Interviewer: What is the target?

Designer: The small subunit of an NAD(P)H nitrite reductase from Lactobacillaceae. The binder is an antibody Fv.

Interviewer: The target sequence is: MAKEVFICNVDDLATRLGFKVINGDETVGIFKLSNGEIYAIGNECPGCGFPLTDGIVCEDTVYCALHDEQVDLKTGKELTDETGTHQVKTYPVSIKDNKVYLTI
The starting heavy and light chains are: VH: QVQLQQSGPEDVKPGASVKISCKASGYSERSKLGSLNWVKQSPGKGLEWLAHILMGILKSYNPSLKSRATLTVDKSSSTVYLELRSLTSEDSSVYYCARNGGYGRGELLDYWGQGTTVTVSS VL: DIVMTQTPSSLPVSLGDQASISCRSSQSVLNSGNYNFLEWYLQKPGQSPKLLIYKASNRASGVPDRFSGSGSGTDFTLKISRVEAEDLGIYYCFQVSVTLRTFGAGTKLELK

Computed backbone of the complex, before any changes:
Amino acid sequence: MAKEVFICNVDDLATRLGFKVINGDETVGIFKLSNGEIYAIGNECPGCGFPLTDGIVCEDTVYCALHDEQVDLKTGKELTDETGTHQVKTYPVSIKDNKVYLTI
Amino acid sequence: QVQLQQSGPEDVKPGASVKISCKASGYSERSKLGSLNWVKQSPGKGLEWLAHILMGILKSYNPSLKSRATLTVDKSSSTVYLELRSLTSEDSSVYYCARNGGYGRGELLDYWGQGTTVTVSS
Amino acid sequence: DIVMTQTPSSLPVSLGDQASISCRSSQSVLNSGNYNFLEWYLQKPGQSPKLLIYKASNRASGVPDRFSGSGSGTDFTLKISRVEAEDLGIYYCFQVSVTLRTFGAGTKLELK
């Protein structure tokens, strides 16, 4: 069953850099954009498996540090995938009283 | 269509520093910073990967550089710099910059600069 | 560190021969995406290296079909079905499966 889980305060997140969350056997990356928007996606690069939280955010895309795979933070799709099939799961994020909650 | 132009040869003394450059042209807007790698080739030896920079920000270095190297970027000119400090004769080599075609395929070094020869002589 | 071992170090050929070059990695270069992150490069005398093969078996754009790559995990082979003069030079394998990327020592393809 999916449920809302407290993760951290909004101010604990650095812009452009990822925040890794481990929940059981799931690994989730949380990314805060320069405009303050916060997104959460599966943290395993769909092209090579490298942690996306080790990468860098540019606009609404995270770039994987190993092979520069580009993943859209809103949709989880890999924009650089020639097959059009690589995608990571997206997770709903909510902000309450300057606190970040993840629906897992 | 992508072209990488490197700075000219350097002849320096042991203990000095050099700063070599790699300027990219022929990119689309989306791909112009991407990633860029530096590769060293010593006389009579093979190729050695030295460093990678992603989006002008994320940097990684071969430990063999022993923290003597710094990558910097001038985004307005699409130029990446590699500074090598505390040079010894072992640093005498040709240094190449190389990158993908700007489609986020950093596993492909399909564009290479012409090489910059660094000679460290006493 | 992933050590890349190429054999032979020198491969004398006649034009028209088939050539085969081996590359063995000390650890698997097969990542969780089921790709072998192994590349082949050719460096001709006085030139920059040129990409031939990526992901073990895919030819780069403009590379003639006489070049083929094969292998998986730790053992890889580059074959040239009929060597031409323009194929002479030094061949390098290169792994990009981890952040510390490493080349093999090279195989010199040269005339007998």
Where is the site?

Designer: It spans loops around C48 and H67 and strands carrying I56, Y63 and D68. Numbering runs sequentially along each chain, and residues not labelled heavy or light are the target's. Every structure and outcome here comes from prediction rather than measurement.

Interviewer: Does heavy S35G/G104L/E107T with light G33K improve binding over the start?

Designer: Yes, predicted binding improves, making this candidate the reference. Light K33 in CDR-L1 reaches P46 and C48 and forms a salt bridge with E44, which glycine cannot do. Heavy G35 holds D68 through its backbone, and heavy H52 adds a hydrogen bond there. In CDR-H3, heavy L104 and T107 only graze the target. No mutation earns the credit alone.

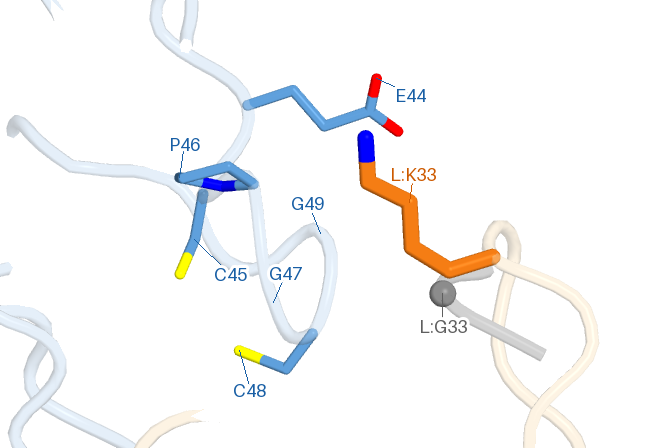
Light G33K near E44, P46 and C48, with the old side chain gray, the new one orange and target residues blue. Throughout, dashed lines are the polar contacts of just the one model drawn; the discussion ignores those that don't recur across predictions.

Interviewer: Would heavy I57V with light S32A/S97D/R101E be a gain or a loss?

Designer: A large predicted loss, with no reliable pose. In the reference, heavy I57 rests on I56, light S32 hydrogen-bonds to E44, and light R101 to the L66 backbone. Putting two acids into CDR-L3, facing an already acidic target, may be costly.

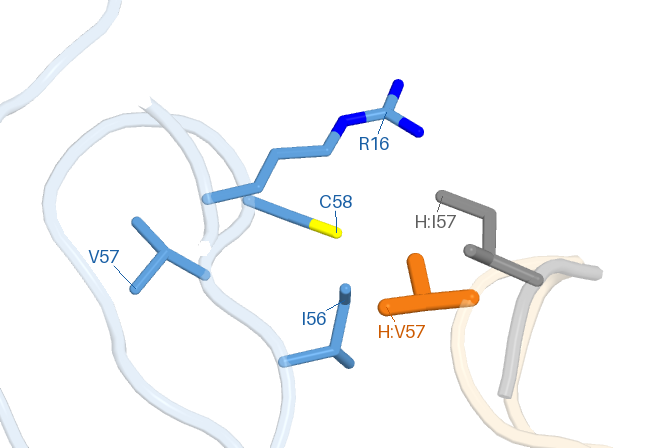
Heavy I57V, overlaid on the earlier pose, near R16, I56 and C58.

Interviewer: How does heavy L54A/L58I/G106A with light S32R affect the bound state?

Designer: It is strongly destabilised in the model. Heavy L54 in CDR-H2 covers I56 and Y63, while alanine reaches neither. Heavy I58 keeps leucine's contacts, heavy A106 still skims H67, and light R32 gains a salt bridge with E44. Lost hydrophobic packing is the likeliest cause.

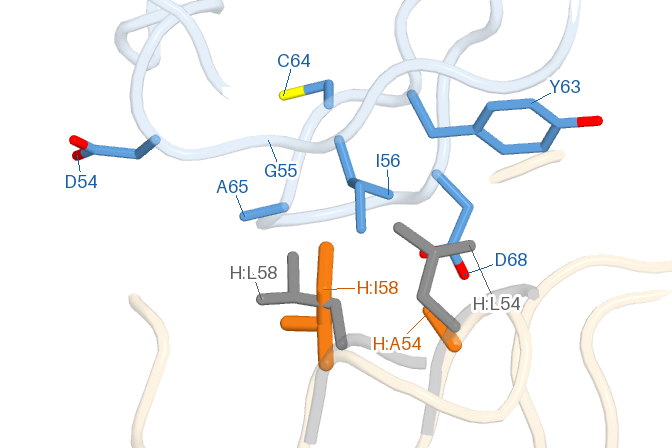
Heavy L58I and L54A near G55, I56, Y63 and D68.

Interviewer: Would light F37V/V96Y bind better or worse than the reference?

Designer: Worse, by prediction. Light F37 in CDR-L1 spans C48 and H67, but valine reaches only H67. Light Y96 in CDR-L3 adds packing and a hydrogen bond at L66, yet light T99 leaves F50. The additions apparently fail to cover the losses.

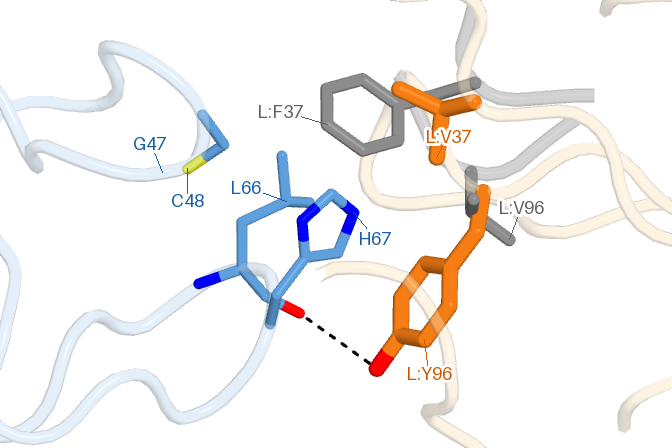
Light V96Y and F37V near C48, L66 and H67.

Interviewer: What is the expected outcome of heavy G35S/Y103D/L104Y with light F37L?

Designer: Probably diminished binding. Heavy S35 still bonds to D68, but both CDR-H3 positions lose touch with T80. Light L37 retains C48 and H67, while light K33 slips off C48 and light T99 off F50. The cost could lie in either chain.

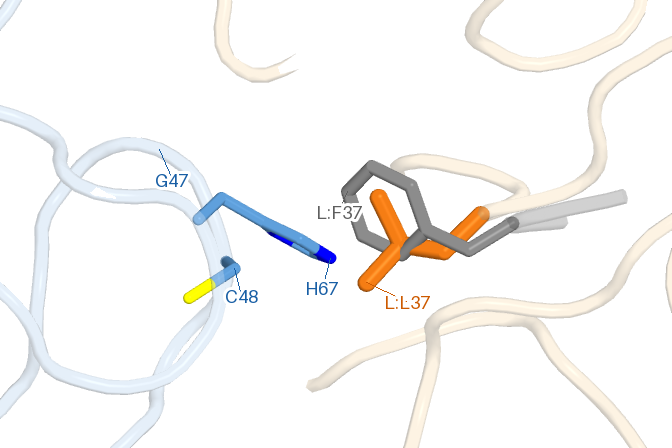
Light F37L near G47, C48 and H67.

Interviewer: Does light N31R/V96L improve on the reference?

Designer: Yes, binding is predicted to improve, and this becomes the reference. Light R31 in CDR-L1 keeps asparagine's hydrogen bond to the C48 backbone, and its longer side chain also lies against L66. Light L96 preserves valine's contacts with H67. Heavy L108 gains H67, though heavy I57 leaves I56. Arginine's extra reach plausibly helps, but it is not isolated.

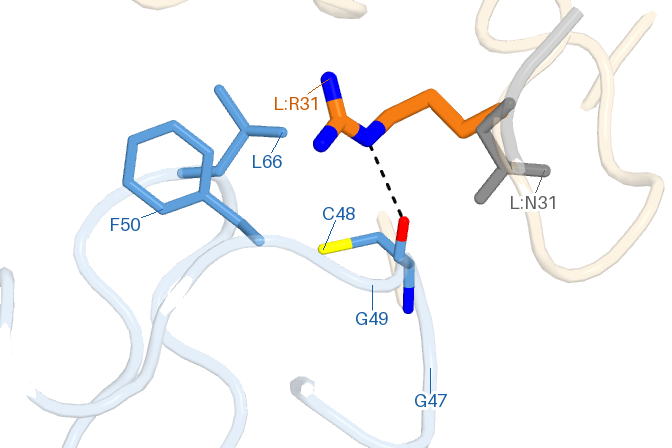
Light N31R near C48, F50 and L66.

Interviewer: Is heavy S31D/Y103D a gain or a loss?

Designer: A predicted gain, so it is carried forward as the reference. Heavy D31 in CDR-H1 merely brushes Y63 and Q70, and heavy 103 has no stable contact before or after. Elsewhere, heavy T107 settles on H67 and E69 and heavy I57 regains I56, while a few contacts go, including heavy G35's bond to D68. The mutated residues' own contacts don't explain the gain.

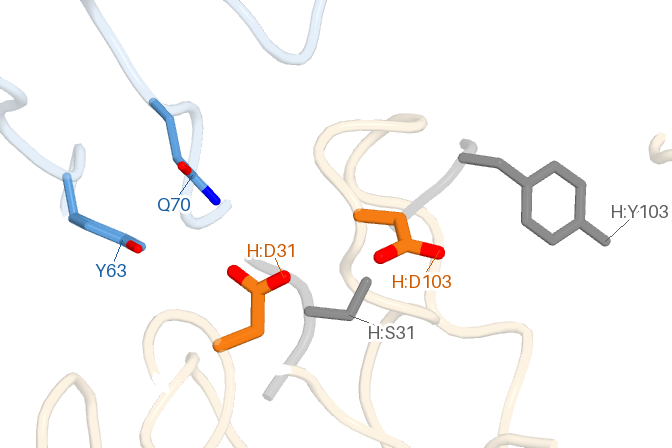
Heavy S31D and Y103D, with Y63 and Q70 of the target.

Interviewer: What does light R31S/F37L do to the bound state?

Designer: It is predicted to be destabilised. Light S31 still touches C48 but gives up the backbone hydrogen bond and L66, presumably being too short. Light L37 keeps phenylalanine's partners. Heavy T107 also loses H67, E69 and T80, despite gains by other heavy residues.

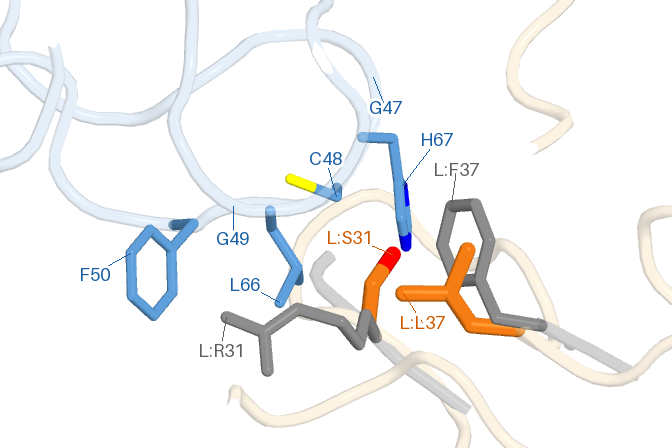
Light R31S and F37L near C48, L66 and H67.

Interviewer: Would light S32Q/R101F bind better or worse?

Designer: Far worse, the model says. Light Q32 lies closer against G49 than serine does. Light F101 rests on L66, but its ring cannot donate arginine's hydrogen bond to that backbone, and heavy T107 again loses its packing. A nonpolar contact seems a poor substitute for that bond.

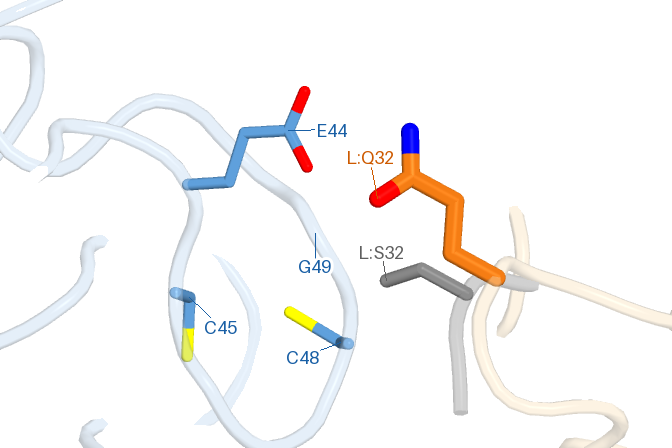
Light S32Q near E44, C48 and G49.

Interviewer: What should we expect from heavy L58Y/L104N with light R31W/K33I?

Designer: Probably much weaker binding, and no dependable pose emerges. All four replaced residues make contacts in the reference: heavy L58 with G55 and I56, heavy L104 with L79, light R31 with C48 and L66, and light K33 with P46. Bulky rings may not fit, but without a pose that is conjecture.

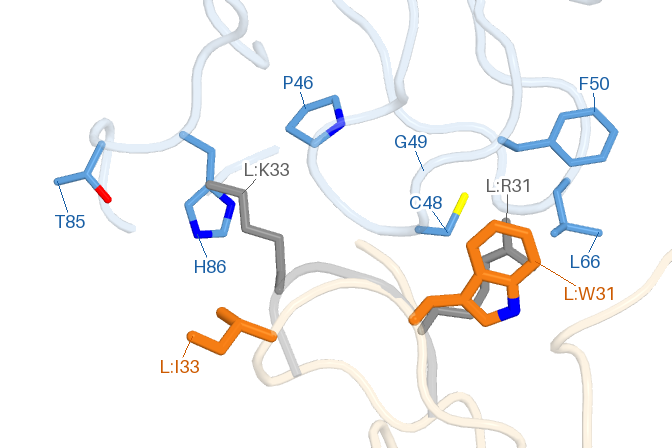
Light R31W and K33I near P46, C48 and L66.

Interviewer: Does heavy L54V with light S32Q improve binding?

Designer: No, predicted binding declines. Heavy V54 stays on Y63 but, one carbon smaller than leucine, misses I56. Light Q32 packs against C48 and G49, while light T99 loses F50. This suggests heavy 54 needs reach as well as hydrophobicity, although the glutamine may contribute.

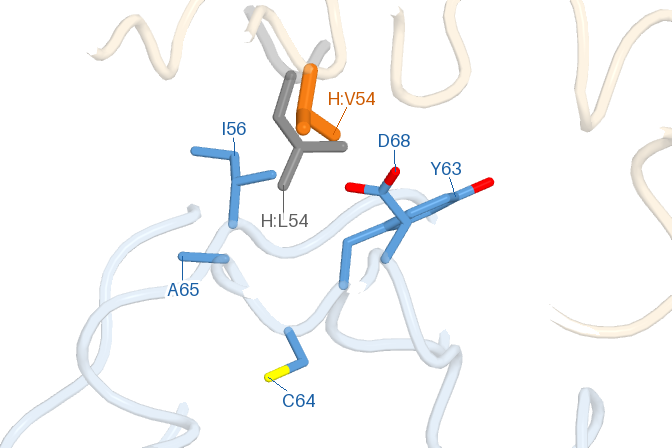
Heavy L54V near I56, Y63 and D68.

Interviewer: Is heavy L54K/R105A with light F37M/Y54M a gain or a loss?

Designer: A large computed loss, with no trustworthy pose. Lysine puts a charge where heavy L54 meets I56 and Y63. The methionines remove light F37's ring and the hydroxyl that light Y54, a framework residue, offers E82. Heavy R105 has no lasting contact in the reference, so the other three are likelier causes.

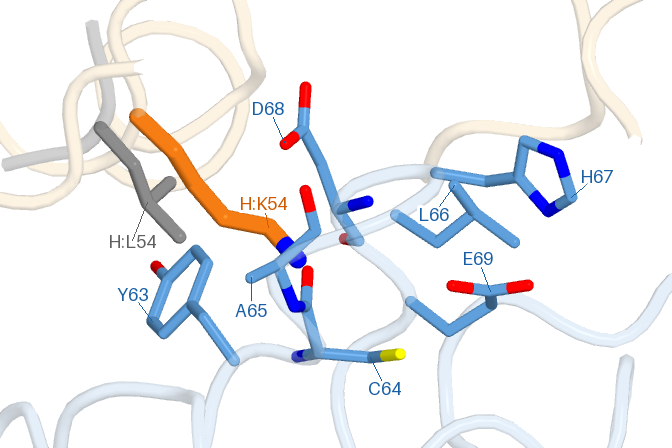
Heavy L54K, superposed on the earlier pose, near Y63, H67 and D68.

Interviewer: How would you characterise the bound state with heavy L54P/N100G and light R31H/Y35L?

Designer: Greatly destabilised in the prediction, and the pose moves. Heavy P54 abandons I56 and Y63, and neighbouring heavy M55 loses I56 and C58. Heavy G100 drops only a faint contact with D68. In CDR-L1, light H31 keeps the C48 bond but not L66, and light L35 loses tyrosine's packing and hydrogen bond with H86. Both chains seem to lose their footing.

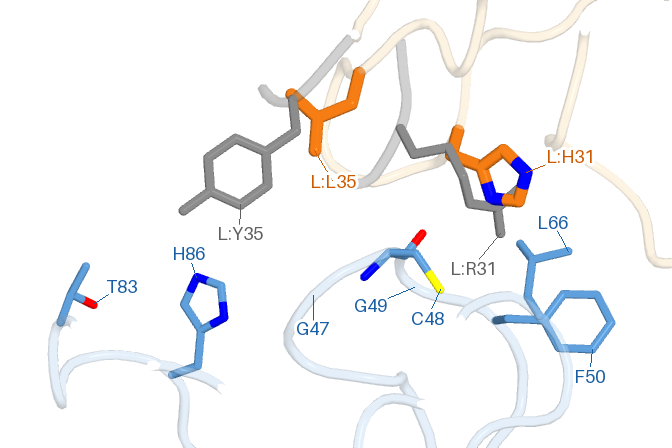
Light R31H and Y35L near C48, L66 and H86.

Interviewer: Would heavy L54Q with light F37L bind better or worse?

Designer: Much worse, by prediction. Heavy Q54 trades I56 and Y63 for hydrogen bonds to the C64 and H67 backbones, while light L37 keeps its partners. The pose shifts, making some new contacts but breaking the bonds from heavy R30 to Q70 and heavy H52 to D68. New polar contacts apparently cannot replace leucine's packing.

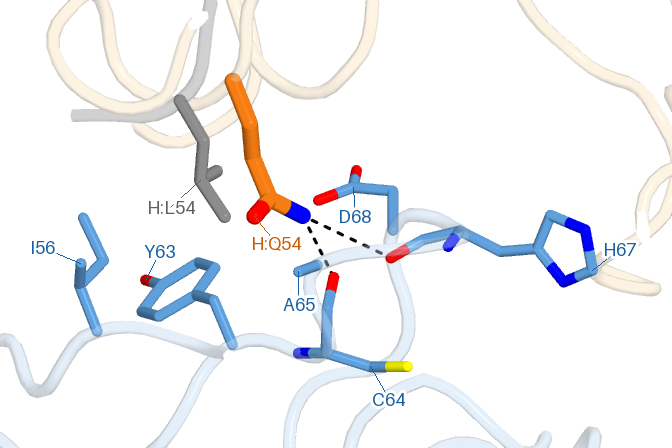
Heavy L54Q near I56, Y63, C64 and H67.

Interviewer: What is the expected outcome of heavy R30A/T107Y with light L96N/T99F?

Designer: Probably sharply diminished binding. Heavy A30 in CDR-H1 cannot bond to Q70, and heavy Y107 keeps H67 but not E69 or T80. Light N96 retains its H67 contacts, whereas light F99 hardly reaches F50. Light R31 and Y54 lose their hydrogen bonds too. The larger rings may disturb the fit, but the blame cannot be divided.

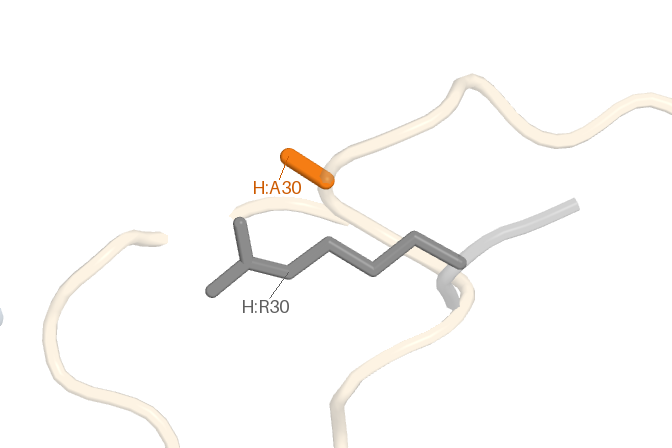
Heavy R30A, with the old binder laid onto the new pose and no target residue near enough to draw.

Interviewer: Which candidate is best overall?

Designer: The one carrying heavy S31D/S35G/Y103D/G104L/E107T and light N31R/G33K/V96L. It has a confident modelled interface and is predicted to bind far better than the start.
Its sequences are: VH: QVQLQQSGPEDVKPGASVKISCKASGYSERDKLGGLNWVKQSPGKGLEWLAHILMGILKSYNPSLKSRATLTVDKSSSTVYLELRSLTSEDSSVYYCARNGGDLRGTLLDYWGQGTTVTVSS VL: DIVMTQTPSSLPVSLGDQASISCRSSQSVLRSKNYNFLEWYLQKPGQSPKLLIYKASNRASGVPDRFSGSGSGTDFTLKISRVEAEDLGIYYCFQLSVTLRTFGAGTKLELK

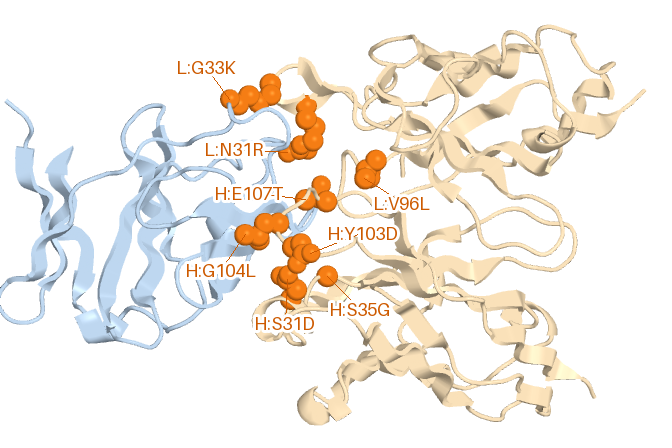
The final complex, with the target pale blue, the binder pale orange and side chains that differ from the start as orange spheres.

Interviewer: What does this target want from a binder?

Designer: The predictions favor hydrophobic CDR-H2 side chains over I56 and Y63: leucine at heavy 54, supported by heavy M55, I57 and L58. Around C48, L66 and H67, they favor a long hydrogen-bond donor at light 31, phenylalanine at light 37 and an aliphatic residue at light 96, with light K33 against P46. Small threonines fit at heavy 107, by H67 and E69, and light 99, by F50. Hydrogen bonds complete the interface: heavy R30 to Q70, heavy H52 to D68, light Y35 to H86, light Y54 to E82 and light R101 to the L66 backbone.

They disfavor shrinking heavy L54 or making it polar, removing light F37's ring, and replacing light R31 or R101. Since every candidate combines mutations, these preferences remain inferences.